User: How does this antibody Fv sit on its target, an anti-sigma factor antagonist?

Target: MTEQPQPGGPAVESGRLRVAVAVEPGMGVVTVAGELDHDSVGALDSAFDQLTQAEVSRVLLDCRELGFCDSTGLNALLRARLSAGEAGRRFGLVAPGPQLQRLLTVTGAAEVFEVYPDLDTARVDT

Starting design: VH: QVQLVQSGAEVKKPGSSVKVSCKASGGSDAILATSWVRQAPGQGLEWMGRILELASFENYAQKFQGRVTITADESTSTAYMELSSLRSEDTAVYYCASLVLEDGRRLHESTIWGQGTMVTVSS VL: DIQMTQSPSSLSASVGDRVTITCRASQGVDSILAWYQQKPGKAPKLLIYDASNLATGVPSRFSGSGSGTDFTFTISSLQPEDIATYYCQQMNARSYTFGGGTKVEIK

Predicted complex (target, then binder):
């Protein structure tokens, strides 16, 4: 039998952000779409909180559909990375768009994240 | 609106260290990164290093590697720059400068500067 | 560290003149380059970010262009209050680096 990733909890909306969580063997995948800012960061934080109880060694944030991220959003990603590291988990960003890539570059934060062009590439980097 | 206020001027002897503070007020949550930049009298701007406060991640200009330490205290919204083994050519105005992404539907970058701290190194 | 070569080091122009300043990076910095204005005794002020975007509240006579290694800053019509030193800064690497500055004076 081929096991597909289990769909995570229900999608959460806060402001113009949609967030979905999926748990795979050893891996949590958080998928975001829309805009990550001070009005929407709560949905992202809740998604990562769901993964606190999961038996995963990796957390991936799929940013393919994330069109906007402000300073509050980036700080939320940095907090999520810190929390994952404290729990002994790897944390990665998947498919950051041009706007997020610019924030990562101009701040130097690109050096602290594992960054992948797509989810398939991230999955094989075990 | 974010404002950066630095500690006062200092006179130091060669071989000593100086630690300059930079306190943020009025919305420090919008700060992404804080740089330290110096300017010797009559000279241009020289970037010394940067800290991402929440990641505790620092980068330093090669020239200052080993002599500069940049830290932050989140509880007081204060960043610090310490420069050791001072020599006369370290006489300069030292600025903190914070990268801020302004609120709004359009992403607007801003760099907010402290007032500067004069450090004089003389025997 | 990326070296930024800014030219000219100084210039003198009349009110109303078009002023052009250039910066060249020792390696590509994409478009991640800022321009600052500094008046004597004051901290620098951001004018342009990401090579061509005006910072909030900056007059439209200021503009910037370029990408990769070659960048240009322009004041379309020099005003008396524009007397200052101008700096470029690249922010696309582990370090930010400044150009040497251009002192702008009125004839």
């Amino acid at each position: 039998m081929t096991e597909q990733p289990q769909p995570g909890g229900p999608a959460v909306e806060s402001g113009r952000l949609r967030v979905a969580v999926a748990v795979e063997p050893g891996m949590g995948v958080v998928t975001v779409a829309g805009e990550l800012d001070h009005d929407s960061v709560g949905a992202l934080d809740s998604a990562f909180d769901q993964l606190t109880q999961a038996e995963v060694s990796r957390v991936l944030l799929d940013c393919r559909e994330l069109g906007f991220c402000d300073s509050t959003g980036l700080n939320a990603l940095l907090r999520a990375r810190l929390s994952a590291g404290e729990a002994g988990r790897r944390f990665g960003l998947v498919a950051p768009g041009p706007q997020l890539q610019r924030l990562l570059t101009v701040t130097g934060a690109a050096e602290v994240f594992e960054v992948y062009p797509d989810l398939d590439t991230a999955r094989v980097d075990t | 609106q974010v404002q950066l206020v630095q500690s006062g001027a200092e006179v130091k002897k060669p071989g000593s260290s100086v630690k300059v503070s930079c306190k943020a007020s009025g919305g420090s949550d919008a700060i992404l990164a804080t740089s330290w930049v110096r300017q010797a009298p009559g000279q241009g701007l020289e970037w010394m290093g940067r800290i991402l406060e929440l990641a505790s991640f620092e980068n330093y200009a090669q020239k200052f590697q080993g002599r500069v330490t940049i830290t932050a205290d989140e509880s007081t919204s204060t960043a610090y720059m310490e420069l050791s083994s001072l020599r006369s050519e370290d006489t300069a105005v030292y600025y903190c400068a914070s990268l801020v992404l302004e609120d709004g539907r359009r992403l607007h970058e801003s760099t907010i500067w402290g007032q500067g701290t004069m450090v004089t190194v003389s025997s | 560290d990326i070296q930024m070569t800014q030219s000219p080091s100084s210039l003198s122009a009349s009110v109303g003149d078009r002023v052009t300043i250039t910066c060249r990076a020792s390696q590509g910095v994409d478009s991640i380059l800022a321009w600052y204005q500094q008046k004597p005794g004051k901290a620098p002020k951001l004018l342009i970010y990401d090579a061509s975007n005006l910072a909030t509240g900056v007059p439209s006579r200021f503009s910037g262009s370029g990408s990769g290694t070659d960048f240009t800053f322009t004041i379309s019509s020099l005003q008396p209050e524009d007397i200052a030193t101008y700096y470029c800064q690249q922010m696309n690497a582990r370090s930010y680096t400044f150009g040497g500055g251009t002192k702008v004076e009125i004839k």

Reply: The structures are computed, and every effect on binding is a prediction drawn from them. Numbering runs sequentially along each chain; residues without a heavy or light label are the target's.

Heavy CDR-H2 lies against N75, A109, E111 and V112, while CDR-H3 reaches F68, D70 and L103. Both chains surround V106. Heavy E109 and light D50 form salt bridges with R102, and light R94 with E111.

User: What happens with heavy L101→V and R105→E, plus light I32→K and D50→L?

Reply: Predicted affinity falls sharply. Light L50 gives up the R102 salt bridge, and light K32 and heavy L99 lose V106. Those losses may outweigh heavy V101's new backbone hydrogen bonds with S71.

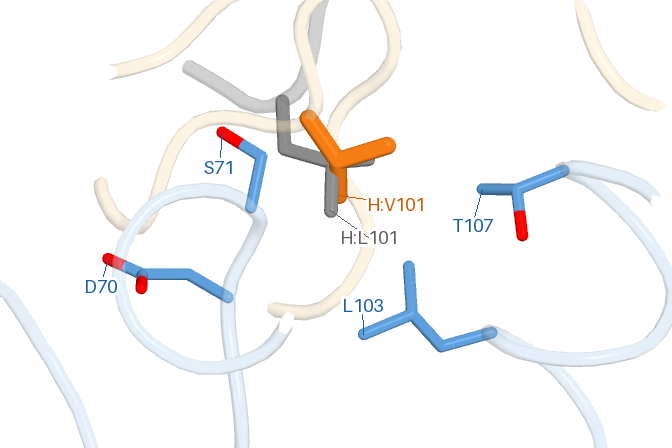
Heavy L101→V near D70, S71 and L103, with the old side chain gray, the new orange and target residues blue. Here and below, any dashes link polar atoms that lie close in one sampled model; some don't hold up in repeat predictions, and the text doesn't count them.

User: And heavy L52→E, F57→H and L107→F?

Reply: This variant is expected to be a much weaker binder. It has no reliable placement, so contacts cannot explain why. Putting polar groups into CDR-H2 beside hydrophobic A109 and V112 is one possible cost.

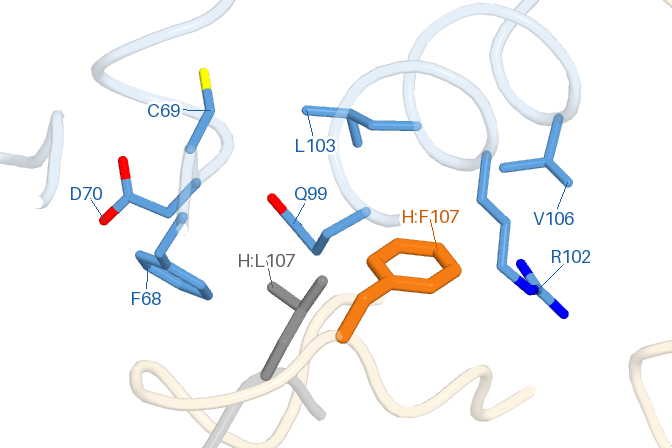
Heavy L107→F near F68, Q99 and R102.

User: What about heavy L101→Y and D103→H with light I32→Q?

Reply: Again, predicted affinity falls steeply, and the docking is too uncertain to interpret. The original heavy L101 touches D70 and L103, and light I32 covers T105 and V106, so greater bulk or polarity might disturb that fit.

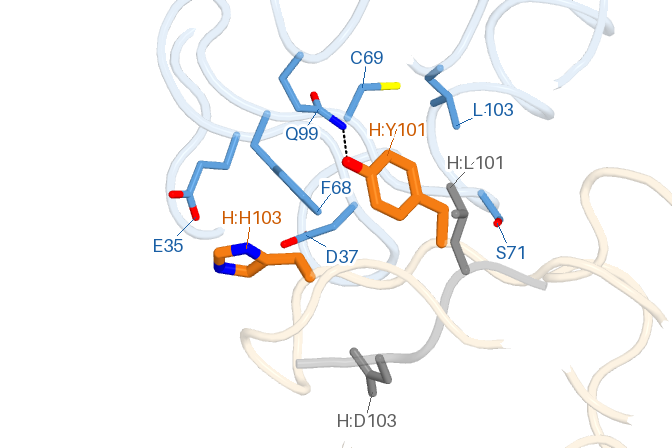
Heavy L101→Y and D103→H near F68, S71 and L103.

User: Heavy L107→Q with light D50→Q?

Reply: A weaker binder is expected. Heavy Q107 keeps the leucine's contacts with F68 and Q99. Light Q50 still touches R102 but, being neutral, cannot form the salt bridge, the likelier loss.

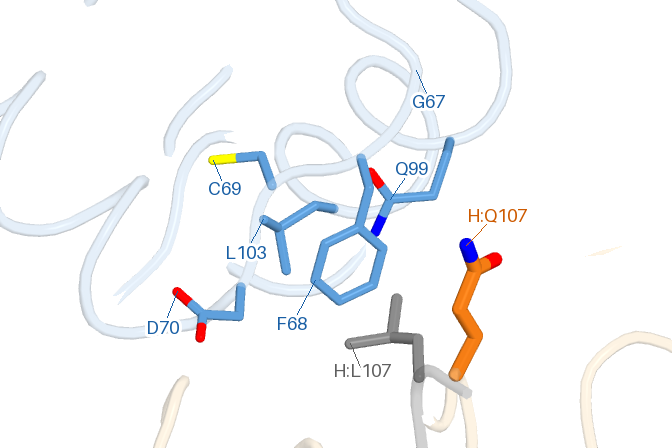
Heavy L107→Q beside F68 and Q99.

User: How do heavy L54→H, R105→T and L107→F fare?

Reply: Predicted affinity is essentially unchanged, so the starting design remains the baseline. Heavy H54 retains N75, and heavy F107 trades F68 for R102. Heavy T105 removes a positive charge near R16, without net benefit in this combination.

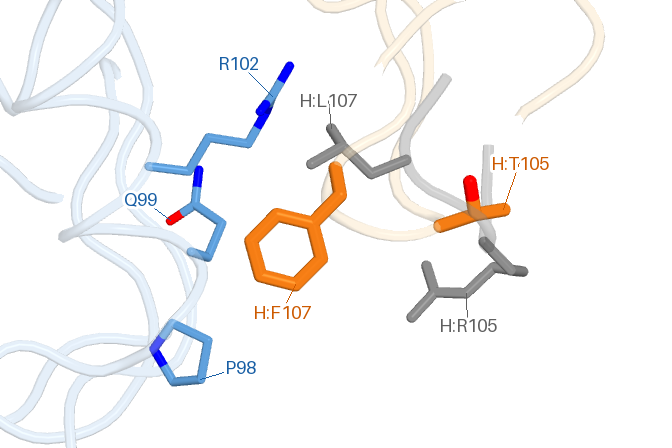
Heavy L107→F and R105→T near Q99 and R102, with the old binder overlaid on the new pose.

User: And heavy A33→R with A55→V?

Reply: Predicted affinity rises, making this the baseline. Heavy R33 reaches L74 and hydrogen-bonds to N75, where alanine had no lasting contact. Heavy V55 rests against L78, R81 and V112, whereas alanine only grazed L78. Heavy D29 also gains a hydrogen bond to N75. Both larger side chains plausibly fill unused space.

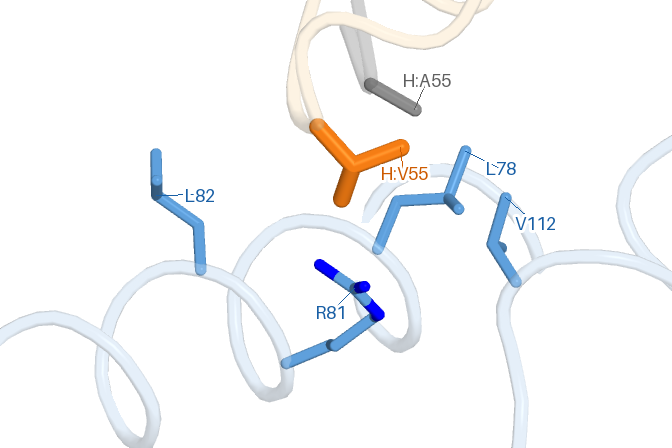
Heavy A55→V among L78, R81 and V112.

User: What of heavy L54→P and V55→P with light I32→F?

Reply: The variant is expected to be a weaker binder. Heavy P54 keeps L78 but loses N75 and R79, and heavy P55 touches only L82. Adjacent prolines may constrain CDR-H2 unhelpfully, although light F32 adds contact with R102.

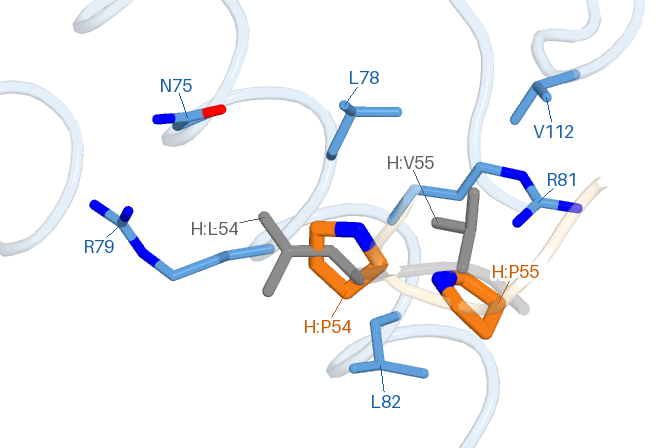
Heavy L54→P and V55→P near L78, R79 and L82.

User: Heavy L54→I, L101→M and L107→D, plus light M91→F?

Reply: Together they give what is expected to be a stronger binder, and the new baseline. Flexible heavy M101 adds L103 to its F68 and D70 contacts, though a backbone hydrogen bond to S71 goes. Heavy I54 and light F91 keep their predecessors' partners, and heavy 107 is out of steady contact before and after. Closer hydrophobic fit may contribute, but no mutation is isolated.

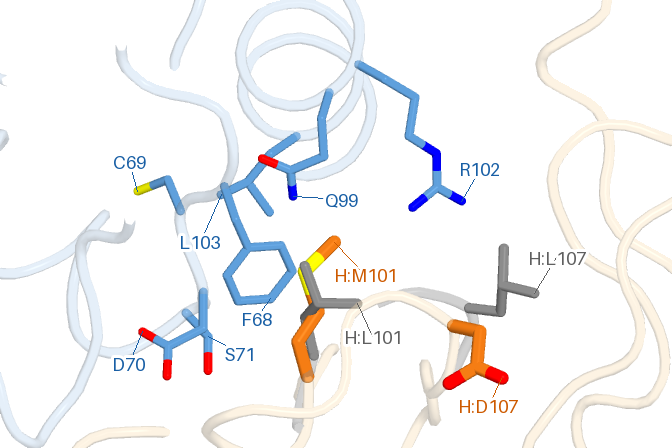
Heavy L101→M and L107→D near F68, D70 and L103.

User: What do heavy D29→E, R33→T and R106→E do?

Reply: Predicted affinity falls. Heavy 29 and 33 both lose their hydrogen bonds to N75. Reversing the charge at heavy 106 breaks a salt bridge with E35, and that side chain leaves F68 for Q99. Any of these losses could matter.

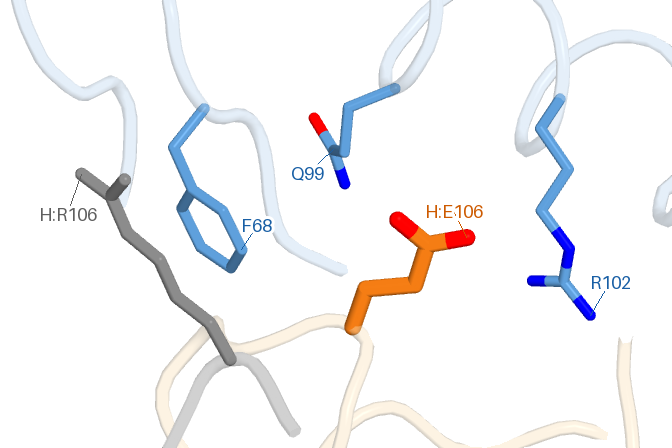
Heavy R106→E near F68 and Q99, with the old binder overlaid on the new pose.

User: And heavy G104→S with light Y96→S?

Reply: Predicted affinity holds about level, and the baseline stays. Light 96 loses V106 and its hydrogen bonds to the T105 and G108 backbone. Heavy S104 gains a hydrogen bond to E35, and heavy R50 one to the V106 backbone, perhaps compensating.

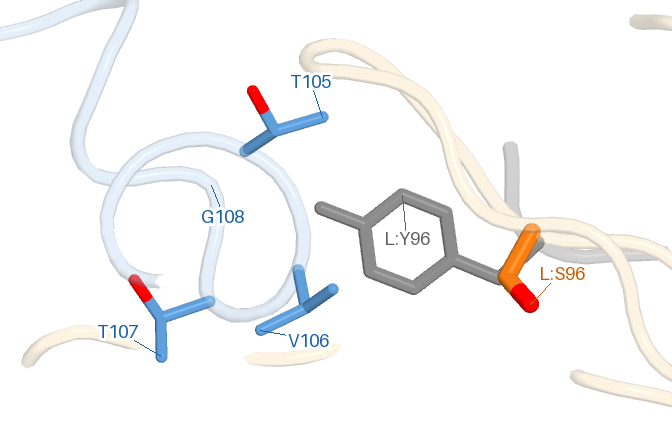
Light Y96→S beside T105, V106 and G108.

User: How about heavy R33→T, I54→L and M101→I with light I32→F?

Reply: This is expected to be a weaker binder. Heavy L54 and I101 preserve the previous packing, and light F32 broadens its own. However, short heavy T33 no longer reaches L74 or N75, and heavy D29 loses its side-chain bond to N75, again suggesting that these polar contacts matter.

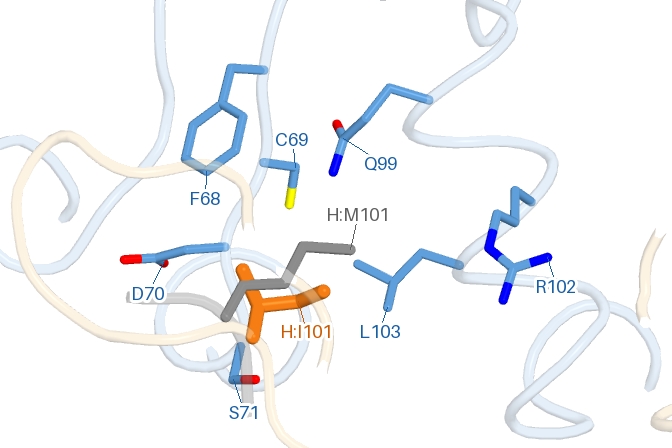
Heavy M101→I near F68, D70 and L103.

User: Heavy R50→I and L99→T?

Reply: Here predicted affinity falls. Heavy 50 shifts from G108 to T107 and no longer has a side chain capable of hydrogen bonding. Heavy T99 still meets V106 but offers less hydrophobic surface, while heavy M101 loses L103 and light Y96 loses V106. Looser packing is a plausible cause.

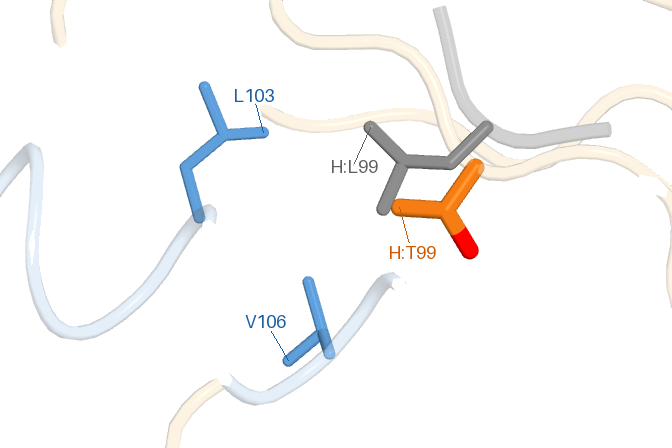
Heavy L99→T beside L103 and V106.

User: What about heavy E53→A and E109→Y with light A93→G?

Reply: Predicted affinity rises, and this becomes the baseline. Heavy 109 exchanges its R102 salt bridge for aromatic packing on L103 and V106, which may suit this hydrophobic patch; light D50 still pairs with R102. Heavy 53 stays out of steady contact. Light G93 only brushes G108 and E111, while heavy R50 gains a hydrogen bond to G108's backbone.

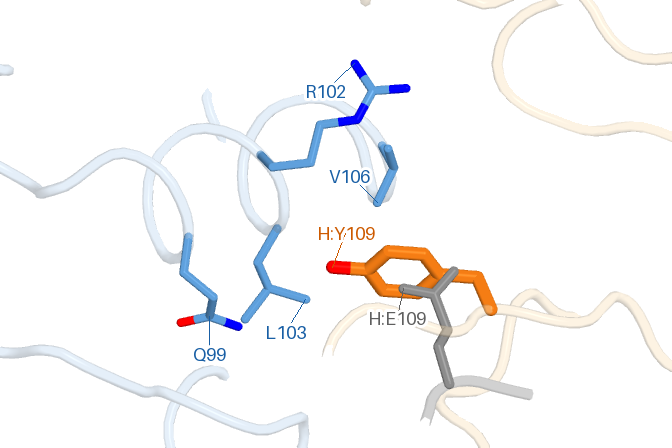
Heavy E109→Y near R102, L103 and V106.

User: And heavy D29→E and L99→W with light F91→W?

Reply: The result is expected to be a weaker binder, which the contacts explain poorly. Heavy E29 adds an R79 salt bridge, heavy W99 adds T107 and a bond to V106's backbone, and light W91 keeps G108. Light R94 loses packing against E111, so crowding by the tryptophans is conceivable.

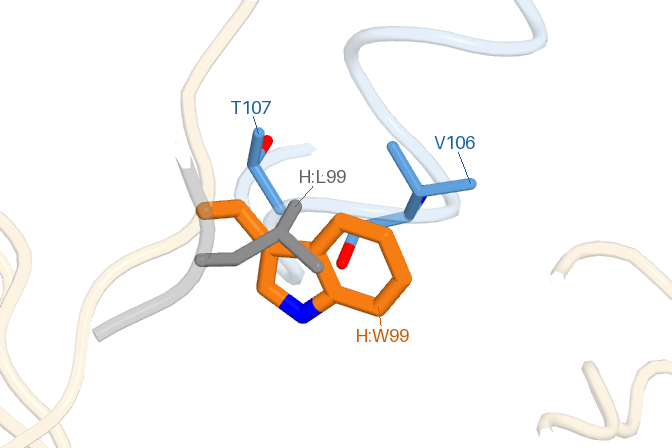
Heavy L99→W beside V106 and T107.

User: Which design is best overall?

Reply: The baseline carrying heavy A33→R, E53→A, L54→I, A55→V, L101→M, L107→D and E109→Y, with light M91→F and A93→G. It is expected to be a much stronger binder than the start, and its interface is confidently modeled.

Final design: VH: QVQLVQSGAEVKKPGSSVKVSCKASGGSDAILRTSWVRQAPGQGLEWMGRILAIVSFENYAQKFQGRVTITADESTSTAYMELSSLRSEDTAVYYCASLVMEDGRRDHYSTIWGQGTMVTVSS VL: DIQMTQSPSSLSASVGDRVTITCRASQGVDSILAWYQQKPGKAPKLLIYDASNLATGVPSRFSGSGSGTDFTFTISSLQPEDIATYYCQQFNGRSYTFGGGTKVEIK

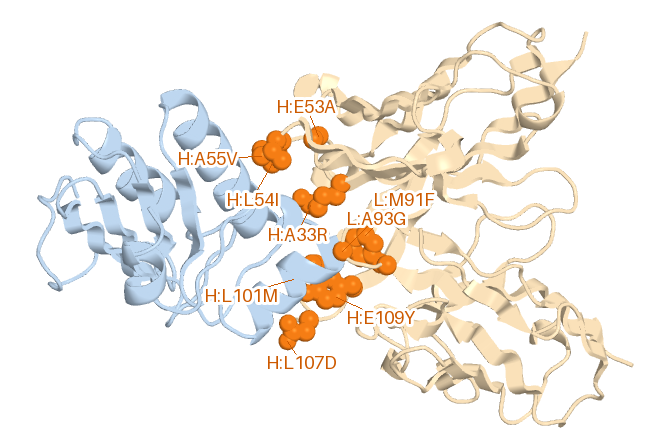
The final complex, target pale blue and binder pale orange, with changed side chains as orange spheres.

User: What does this target want from a binder?

Reply: The predictions favor hydrophobic coverage: heavy I54, V55 and F57 across L78 and V112, heavy L99 and Y109 around V106, and heavy M101 against F68. They also favor hydrogen bonds from heavy D29 and R33 to N75, and from heavy R50 to the T107 and G108 backbone. Complementary charges complete the interface: light D50 with R102, light R94 with E111, and heavy R106 with E35.

Since mutations come in groups, the cautions are tentative. The predictions favor avoiding prolines at heavy 54 and 55, threonine at heavy 33, charge loss at light 50, polar replacements at heavy 52 and 57, and paired tryptophans at heavy 99 and light 91.